The binder covers a surface of the CENP-V/GFA domain-containing protein formed by a helical stretch at the end of the chain and the loops beside it. The helical part offers aromatic and aliphatic side chains, while the loops add charged and polar groups. The binder, a 66-residue minibinder, meets this surface with its first two helices. All structures and binding effects here are computational predictions, with no experimental measurements behind them.

Target sequence: MIYQGSCHCGAITFEVEAPDEVEVENCNCSICNMSGFLHLIVPQHHFRLISGADNITTYTFNTGVAKHTFCKTCGIKPFYIPRSNPDGVDVNLRCLTPQPKAVKIVAFDGQNWEQHAYTLAHKSL

Starting binder sequence: NNKHRQPIKISKLILKKIKENIKSEDFDKAYIEGRKVIKENPDKSDKEVIKIFKERVKEVLGKEIQ

Predicted complex (target, then binder):
């Protein structure tokens, strides 16, 4: 199914291909917890930016593998490039319309990322 | 979910090799290369992928993996 996505102000819009029933991660690492982000990781070819490329601001830290992307107008983080799956796109479920028909939220221990990252491999590979 | 290989299994094997052989500062680079090898070699066995991964880490990071 194709879902529509946006930031709050509408400057950034995108589409995501995902199943009707999805599993998303709730990560306990500091930036994920502070963002309130629900992780819908998809392969890059399932994601399409529609508008707002010039309204994206990018934050990196530590190794710089993760590319944290925000709307520079409203501050919403609608998607980003995650450390675990740099070959994919991590979409914030909260930014999608409509919501998937079924959502399973699972805890992900991002504070111990090196032990658990392999569990997400199938979501974008 | 119609993949040739189970990415979780091969990714777990690669992470184990990284943890046993690679310093934490190089962990992300080694894992990124491992994911590239998995993606580039969809028709190869887990053993073949691990062999290619070891060669890739030597090439990119100068590290031997046992």
């Amino acid at each position: 199914m194709i879902y529509q996505g946006s930031c709050h102000c509408g400057a950034i819009t995108f589409e995501v291909e995902a199943p009707d029933e999805v599993e998303v991660e709730n990560c306990n690492c500091s930036i994920c917890n502070m963002s309130g982000f629900l992780h819908l990781i998809v392969p890059q070819h399932h994601f399409r930016l529609i508008s707002g490329a010039d309204n994206i601001t990018t934050y990196t830290f530590n190794t710089g593998v993760a590319k944290h992307t925000f709307c520079k107008t409203c501050g919403i983080k609608p998607f980003y490039i995650p450390r675990s799956n740099p070959d994919g796109v991590d979409v914030n479920l909260r930014c999608l319309t409509p919501q998937p028909k079924a959502v399973k939220i699972v805890a992900f221990d991002g504070q111990n990322w090196e032990q658990h990252a392999y569990t997400l491999a199938h979501k974008s590979l | 979910n119609n993949k040739h290989r189970q990415p979780i299994k091969i990714s777990k094997l690669i992470l184990k090799k990284i943890k046993e052989n690679i310093k934490s500062e190089d962990f992300d680079k080694a894992y990124i290369e491992g994911r590239k090898v998995i993606k580039e070699n969809p028709d190869k066995s887990d053993k073949e992928v691990i062999k290619i991964f070891k060669e890739r880490v030597k090439e990119v990071l100068g590290k031997e993996i046992q």

At the start, binder helix 1 lies along the target's Y118, A121, H122 and L125. Helix 2 touches the target's W113 and reaches across to the loops. Each trial makes replacements in the working design, the best so far, and is compared with it.

## Trial 1: S11A/L15M

S11A/L15M, both in helix 1, is predicted to be advantageous and gives a new working design. A11 rests on the target's Y118 as serine did, and its methyl group may suit the ring better than a hydroxyl. L15 also lay against Y118, whereas M15 only grazes it and the target's E114 and A117. Binder Y31 loses contact with the target's A117. Neither replacement can be credited alone.

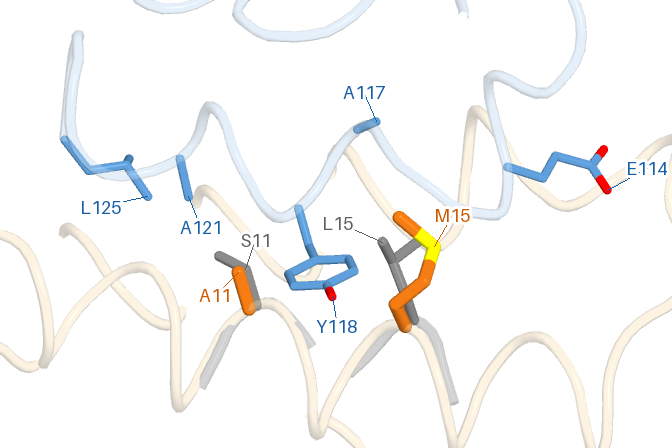
L15M and S11A near the target's E114, A117 and Y118, with old side chains gray, new ones orange and target residues blue. Dashes in these pictures mark polar contacts in a single prediction; the description keeps to bonds found in a majority of the models.

## Trial 2: A11S/D28S/R35Q

A11S/D28S/R35Q ranks far worse, with no reliable placement on the target. A11S restores the original serine, while the other replacements remove charges from helix 2. D28 forms a salt bridge with the target's R83, hydrogen bonds to T63 and touches V65. R35 pairs with the target's D87, hydrogen bonds to S124 and the S84 backbone, and leans on N85 and L125. Shorter, neutral side chains probably cannot sustain this network.

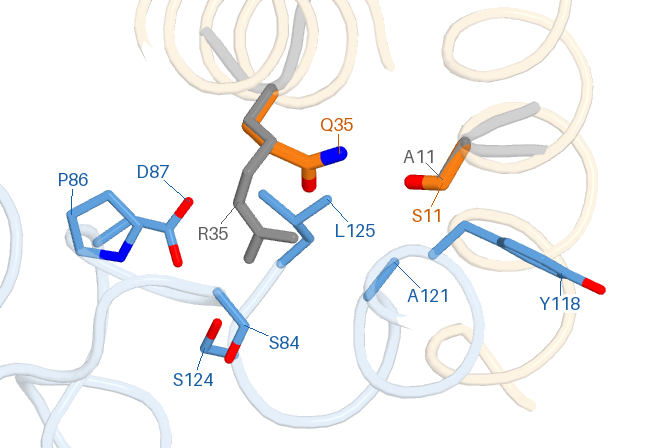
R35Q and A11S laid onto the earlier design's pose, near the target's S84, D87, Y118 and S124.

## Trial 3: H4K/K9L/R35K

H4K/K9L/R35K is predicted to be very damaging and leaves the binding arrangement uncertain. In helix 1, H4 lies against the target's H122 and K9 has no lasting target contact. Lysine at 35 keeps the positive charge but lacks arginine's broad guanidinium group, which can donate hydrogen bonds in several directions. That may matter, though the other replacements could contribute.

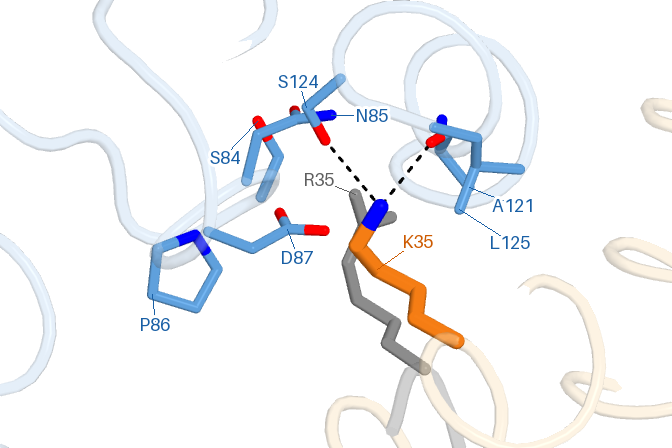
R35K beside the target's S84, N85, D87 and S124.

## Trial 4: P7Y/A11D

P7Y/A11D is predicted to destabilize the complex greatly, and no dependable pose emerges. Binder P7 sits against the target's A121 and H122, where tyrosine adds considerable bulk. A11D puts a carboxylate where a methyl group meets the target's Y118. Crowding or the cost of burying a charge could be responsible.

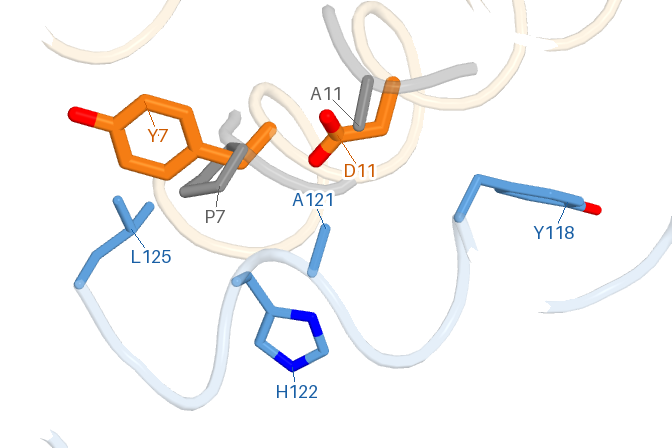
P7Y and A11D near the target's Y118, A121, H122 and L125.

## Trial 5: F27L

F27L, in helix 2, ranks better and joins the working design. Leucine touches the target's W113 and E114, just as phenylalanine did. An aromatic ring is evidently unnecessary here, though the unchanged contacts do not explain the gain.

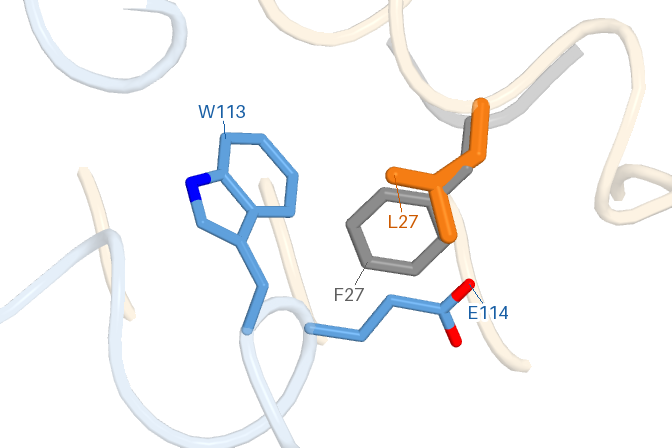
F27L beside the target's W113 and E114.

## Trial 6: P7E/K12E/R35K

With P7E/K12E/R35K, the binder is predicted to bind far more weakly and cannot be placed with confidence. Glutamates replace P7, which touches the target's A121, H122 and L125, and K12, which touches Y118. R35K again alters the partner of the target's D87. It is the replacement shared with trial 3, making it a suspect, but a charge in the largely nonpolar setting of position 7 may also be costly.

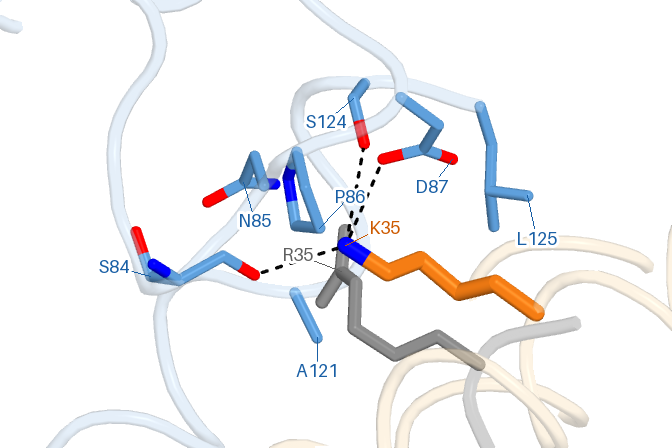
R35K among the target's S84, D87, S124 and L125.

## Trial 7: D28E/Y31L

D28E/Y31L, both in helix 2, ranks far worse. The longer E28 keeps the salt bridge with the target's R83, but leaves T63 and V65 and lies against R83 and W113. L31 touches the target's Y118 in place of W113.

Helix 1 changes partners too. Binder P7 loses the target's A121 and H122, and I8 loses Y118, while M15 settles on Y118 and A121 and K19 hydrogen bonds to Y118. This suggests the binder has shifted to a poorer fit, despite retaining the charge pair.

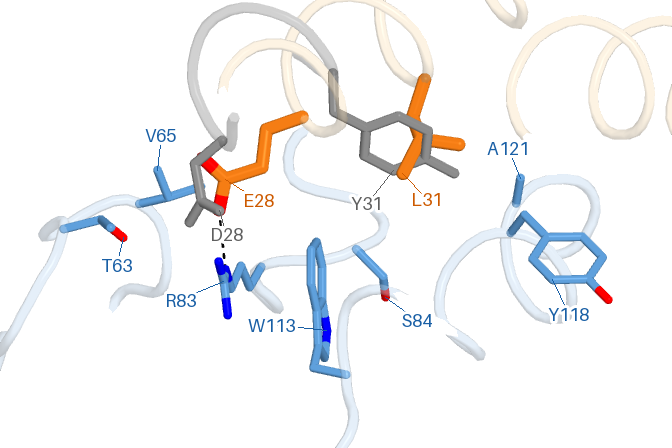
D28E and Y31L near the target's T63, V65, R83, W113 and Y118.

## Trial 8: P7I/K12E/D46A

P7I/K12E/D46A ranks far better, and all three replacements are carried forward. I7 touches the target's A121, H122 and L125 as proline did, and E12 retains lysine's contact with Y118. Position 46, in helix 3, has no steady target contact before or after. Binder K39 gains the target's L125, while I8 loses T119 and D28 loses T63, including the hydrogen bond.

Isoleucine may fill the nonpolar patch better and, unlike proline, has a backbone NH for helical hydrogen bonding. Alanine also favors helices, so the source of the gain is unresolved.

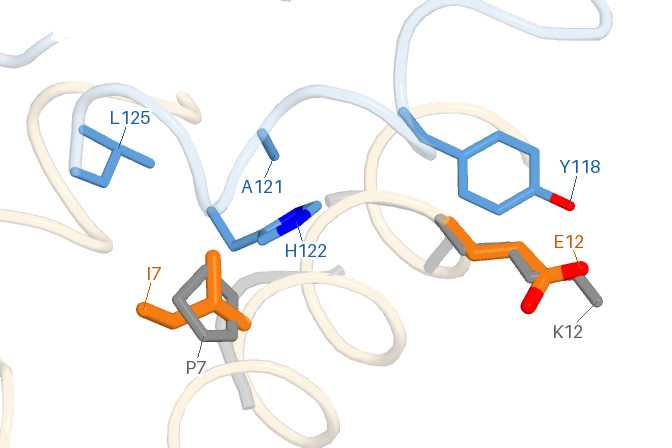
P7I and K12E near the target's Y118, A121, H122 and L125.

## Trial 9: I7P/A11F

I7P/A11F is predicted to be very damaging. The restored proline touches only the target's L125, while F11 spreads across Y118 and A121. The large ring may push the binder out of position, since helix 2 also changes: I32 loses the target's P86, and R35 loses its packing against N85 and L125. New contacts from binder M15 to the target's E114 and from Y31 to S84 apparently do not compensate. Giving up isoleucine may account for part of the drop.

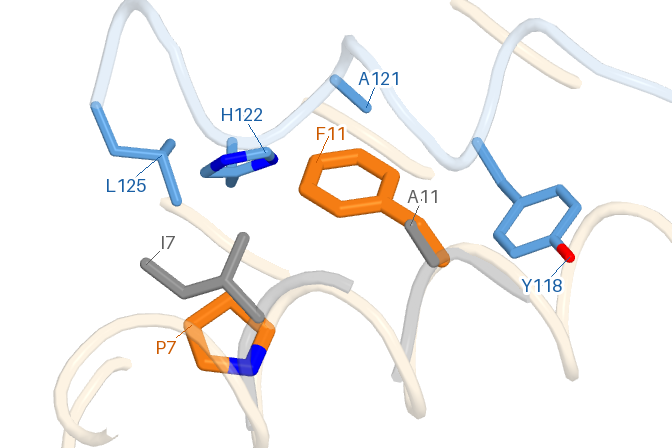
I7P and A11F beside the target's Y118, A121 and L125.

## Trial 10: D28T/R35M

D28T/R35M is predicted to destabilize the complex severely, leaving no trustworthy pose. Threonine cannot replace aspartate's charge opposite the target's R83. Methionine offers a long side chain that could rest on the target's L125, but none of arginine's hydrogen bond donors or its charge for D87. Losing both salt bridges is a likely cause.

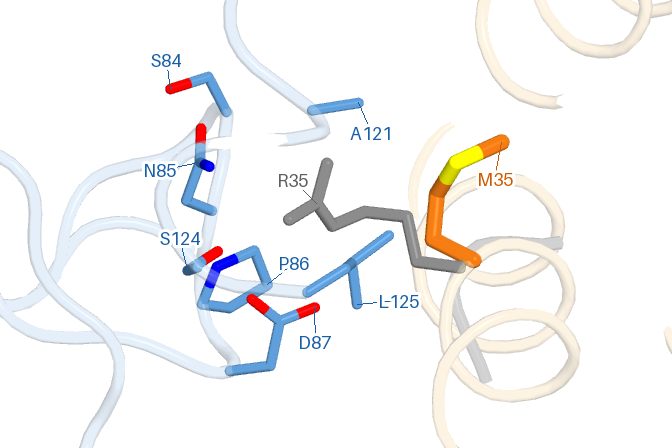
R35M laid onto the earlier design's pose, near the target's S84, D87, S124 and L125.

## Trial 11: I8Y/M15H/D28N

I8Y/M15H/D28N ranks far worse, and the binder's position becomes uncertain. I8 sits against the target's Y118 and H122, where tyrosine may be too large. M15 only brushes the target's W113 and E114, so histidine has little packing to disturb. Asparagine at 28 keeps aspartate's size but drops the charge facing the target's R83. These effects cannot be separated.

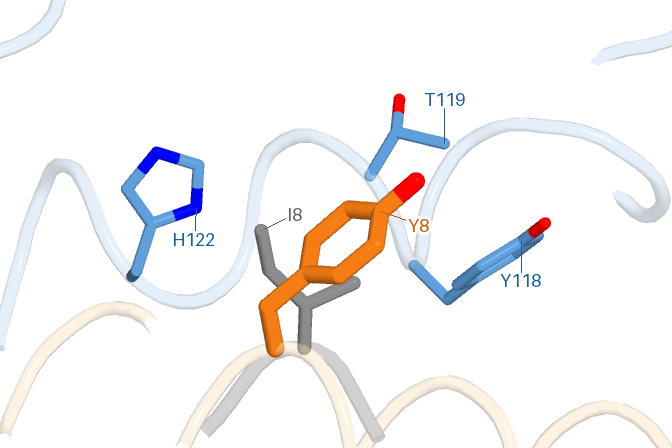
I8Y near the target's Y118, T119 and H122.

## Trial 12: D28N/R35A

For D28N/R35A, the prediction is much weaker binding, without a reliable arrangement. N28 neutralizes the partner of the target's R83, and A35 is too short to span the target's S84, D87 and S124. As in trial 10, the result suggests that at least one of these charged binder residues is central to the interface.

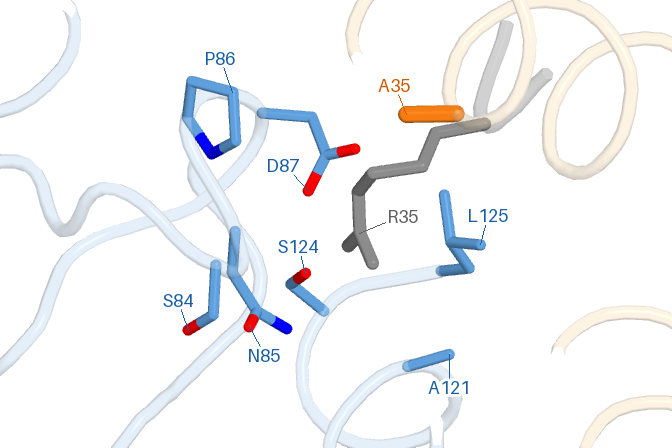
R35A laid onto the earlier design's pose, near the target's S84, D87 and S124.

## Trial 13: E12K

E12K is predicted to be tolerated, ranking about the same, and the working design keeps E12. Both side chains touch the target's Y118, probably through their methylene groups, so the sign of the charge seems to matter little. This points to P7I, D46A or both as the source of the gain in trial 8.

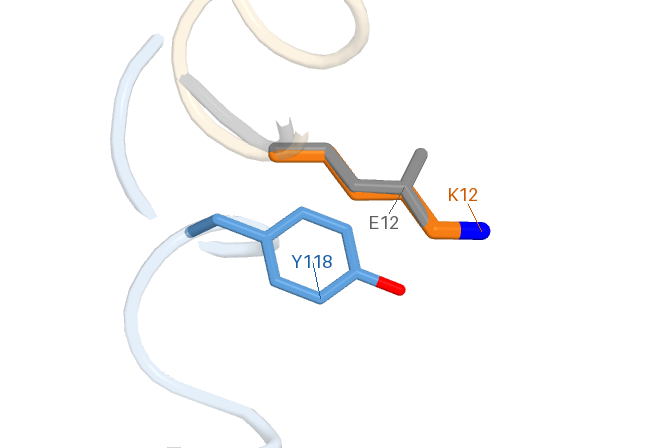
E12K beside the target's Y118.

## Trial 14: A11M/D28V

A11M/D28V is predicted to be very damaging, and no convincing pose is found. Methionine adds bulk where alanine meets the target's Y118. Valine at 28 could in principle touch the target's V65, but cannot form a salt bridge with R83. Either replacement might unseat the binder.

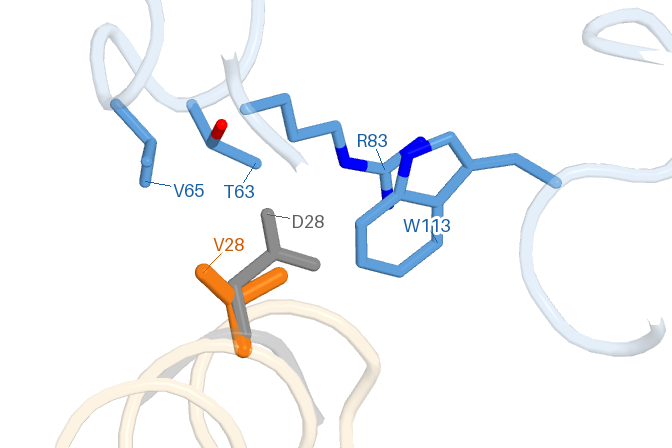
D28V laid onto the earlier design's pose, near the target's T63, V65, R83 and W113.

## Trial 15: I7E

I7E ranks worse and is not kept. Glutamate still touches the target's H122 and L125 but loses A121. Binder K39 loses the target's L125, while R35 gains a hydrogen bond to the A121 backbone. As the only replacement, it supports a preference for a nonpolar side chain over an acidic one at position 7.

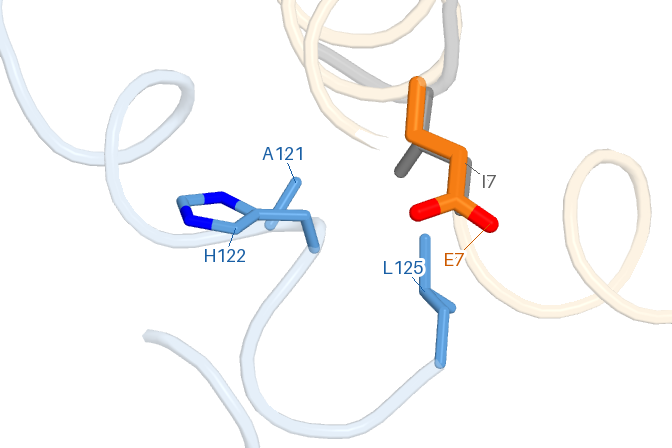
I7E beside the target's A121, H122 and L125.

## Trial 16: Y31Q

Y31Q is predicted to destabilize the complex greatly, with no dependable placement. Binder Y31 rests against the target's W113, and flexible, polar glutamine lacks its broad aromatic surface. Leucine here also ranked far worse in trial 7, although alongside D28E. Both results fit a need for tyrosine's size and shape.

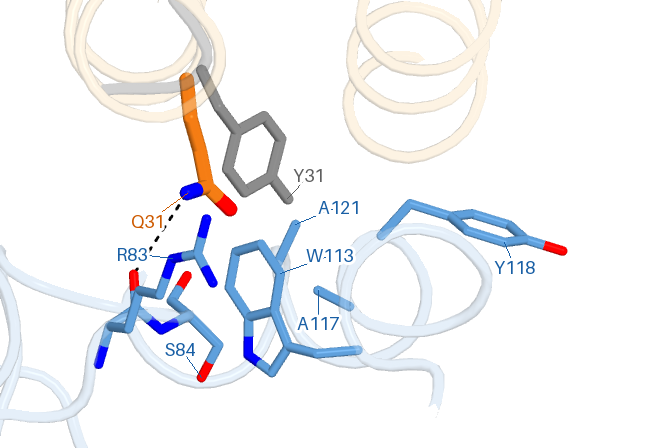
Y31Q near the target's R83, S84, W113 and A117.

## Trial 17: H4S/K19L/R35Y

H4S/K19L/R35Y ranks far worse and leaves the pose unresolved. Serine removes the ring that meets the target's H122, and leucine replaces a helix 1 lysine that only skims E114 and Q115. Tyrosine at 35 can hydrogen bond, but is rigid and has no positive charge for the target's D87. That loss is a plausible cause, though it is not isolated.

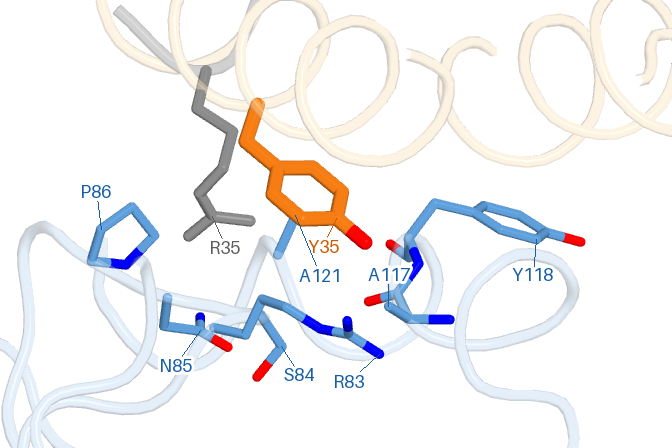
R35Y near the target's R83, S84, N85 and P86.

## What this target wants from a binder

The best design overall comes from trial 8 and carries P7I/S11A/K12E/L15M/F27L/D46A. It ranks far better than the start, and its interface is predicted with confidence.

Final binder sequence: NNKHRQIIKIAELIMKKIKENIKSEDLDKAYIEGRKVIKENPDKSAKEVIKIFKERVKEVLGKEIQ

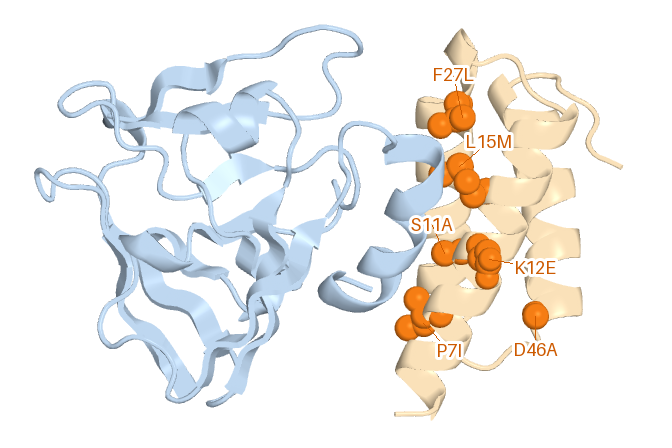
The whole final complex, with the target pale blue, the binder pale orange and side chains that differ from the start as orange spheres.

On helix 1, the predictions favor nonpolar packing: I7 against the target's A121, H122 and L125, I8 against Y118 and H122, and a small alanine at 11 against Y118. Position 12 accepts either glutamate or lysine.

On helix 2, they favor leucine over phenylalanine at 27 and tyrosine at 31, both against the target's W113. Binder I32 covers the target's V65 and P86, while I38 and K39 rest on L125. The polar side appears to depend on D28 pairing with the target's R83, and on R35 linking D87, S84 and S124. Every variant that changes either ranks far worse, even with the charge preserved, though neither is replaced alone.

The predictions argue most directly against glutamate at 7 and glutamine at 31. Evidence from combined replacements also advises against bulk or charge at 11, and against giving up the aspartate at 28 or the arginine at 35.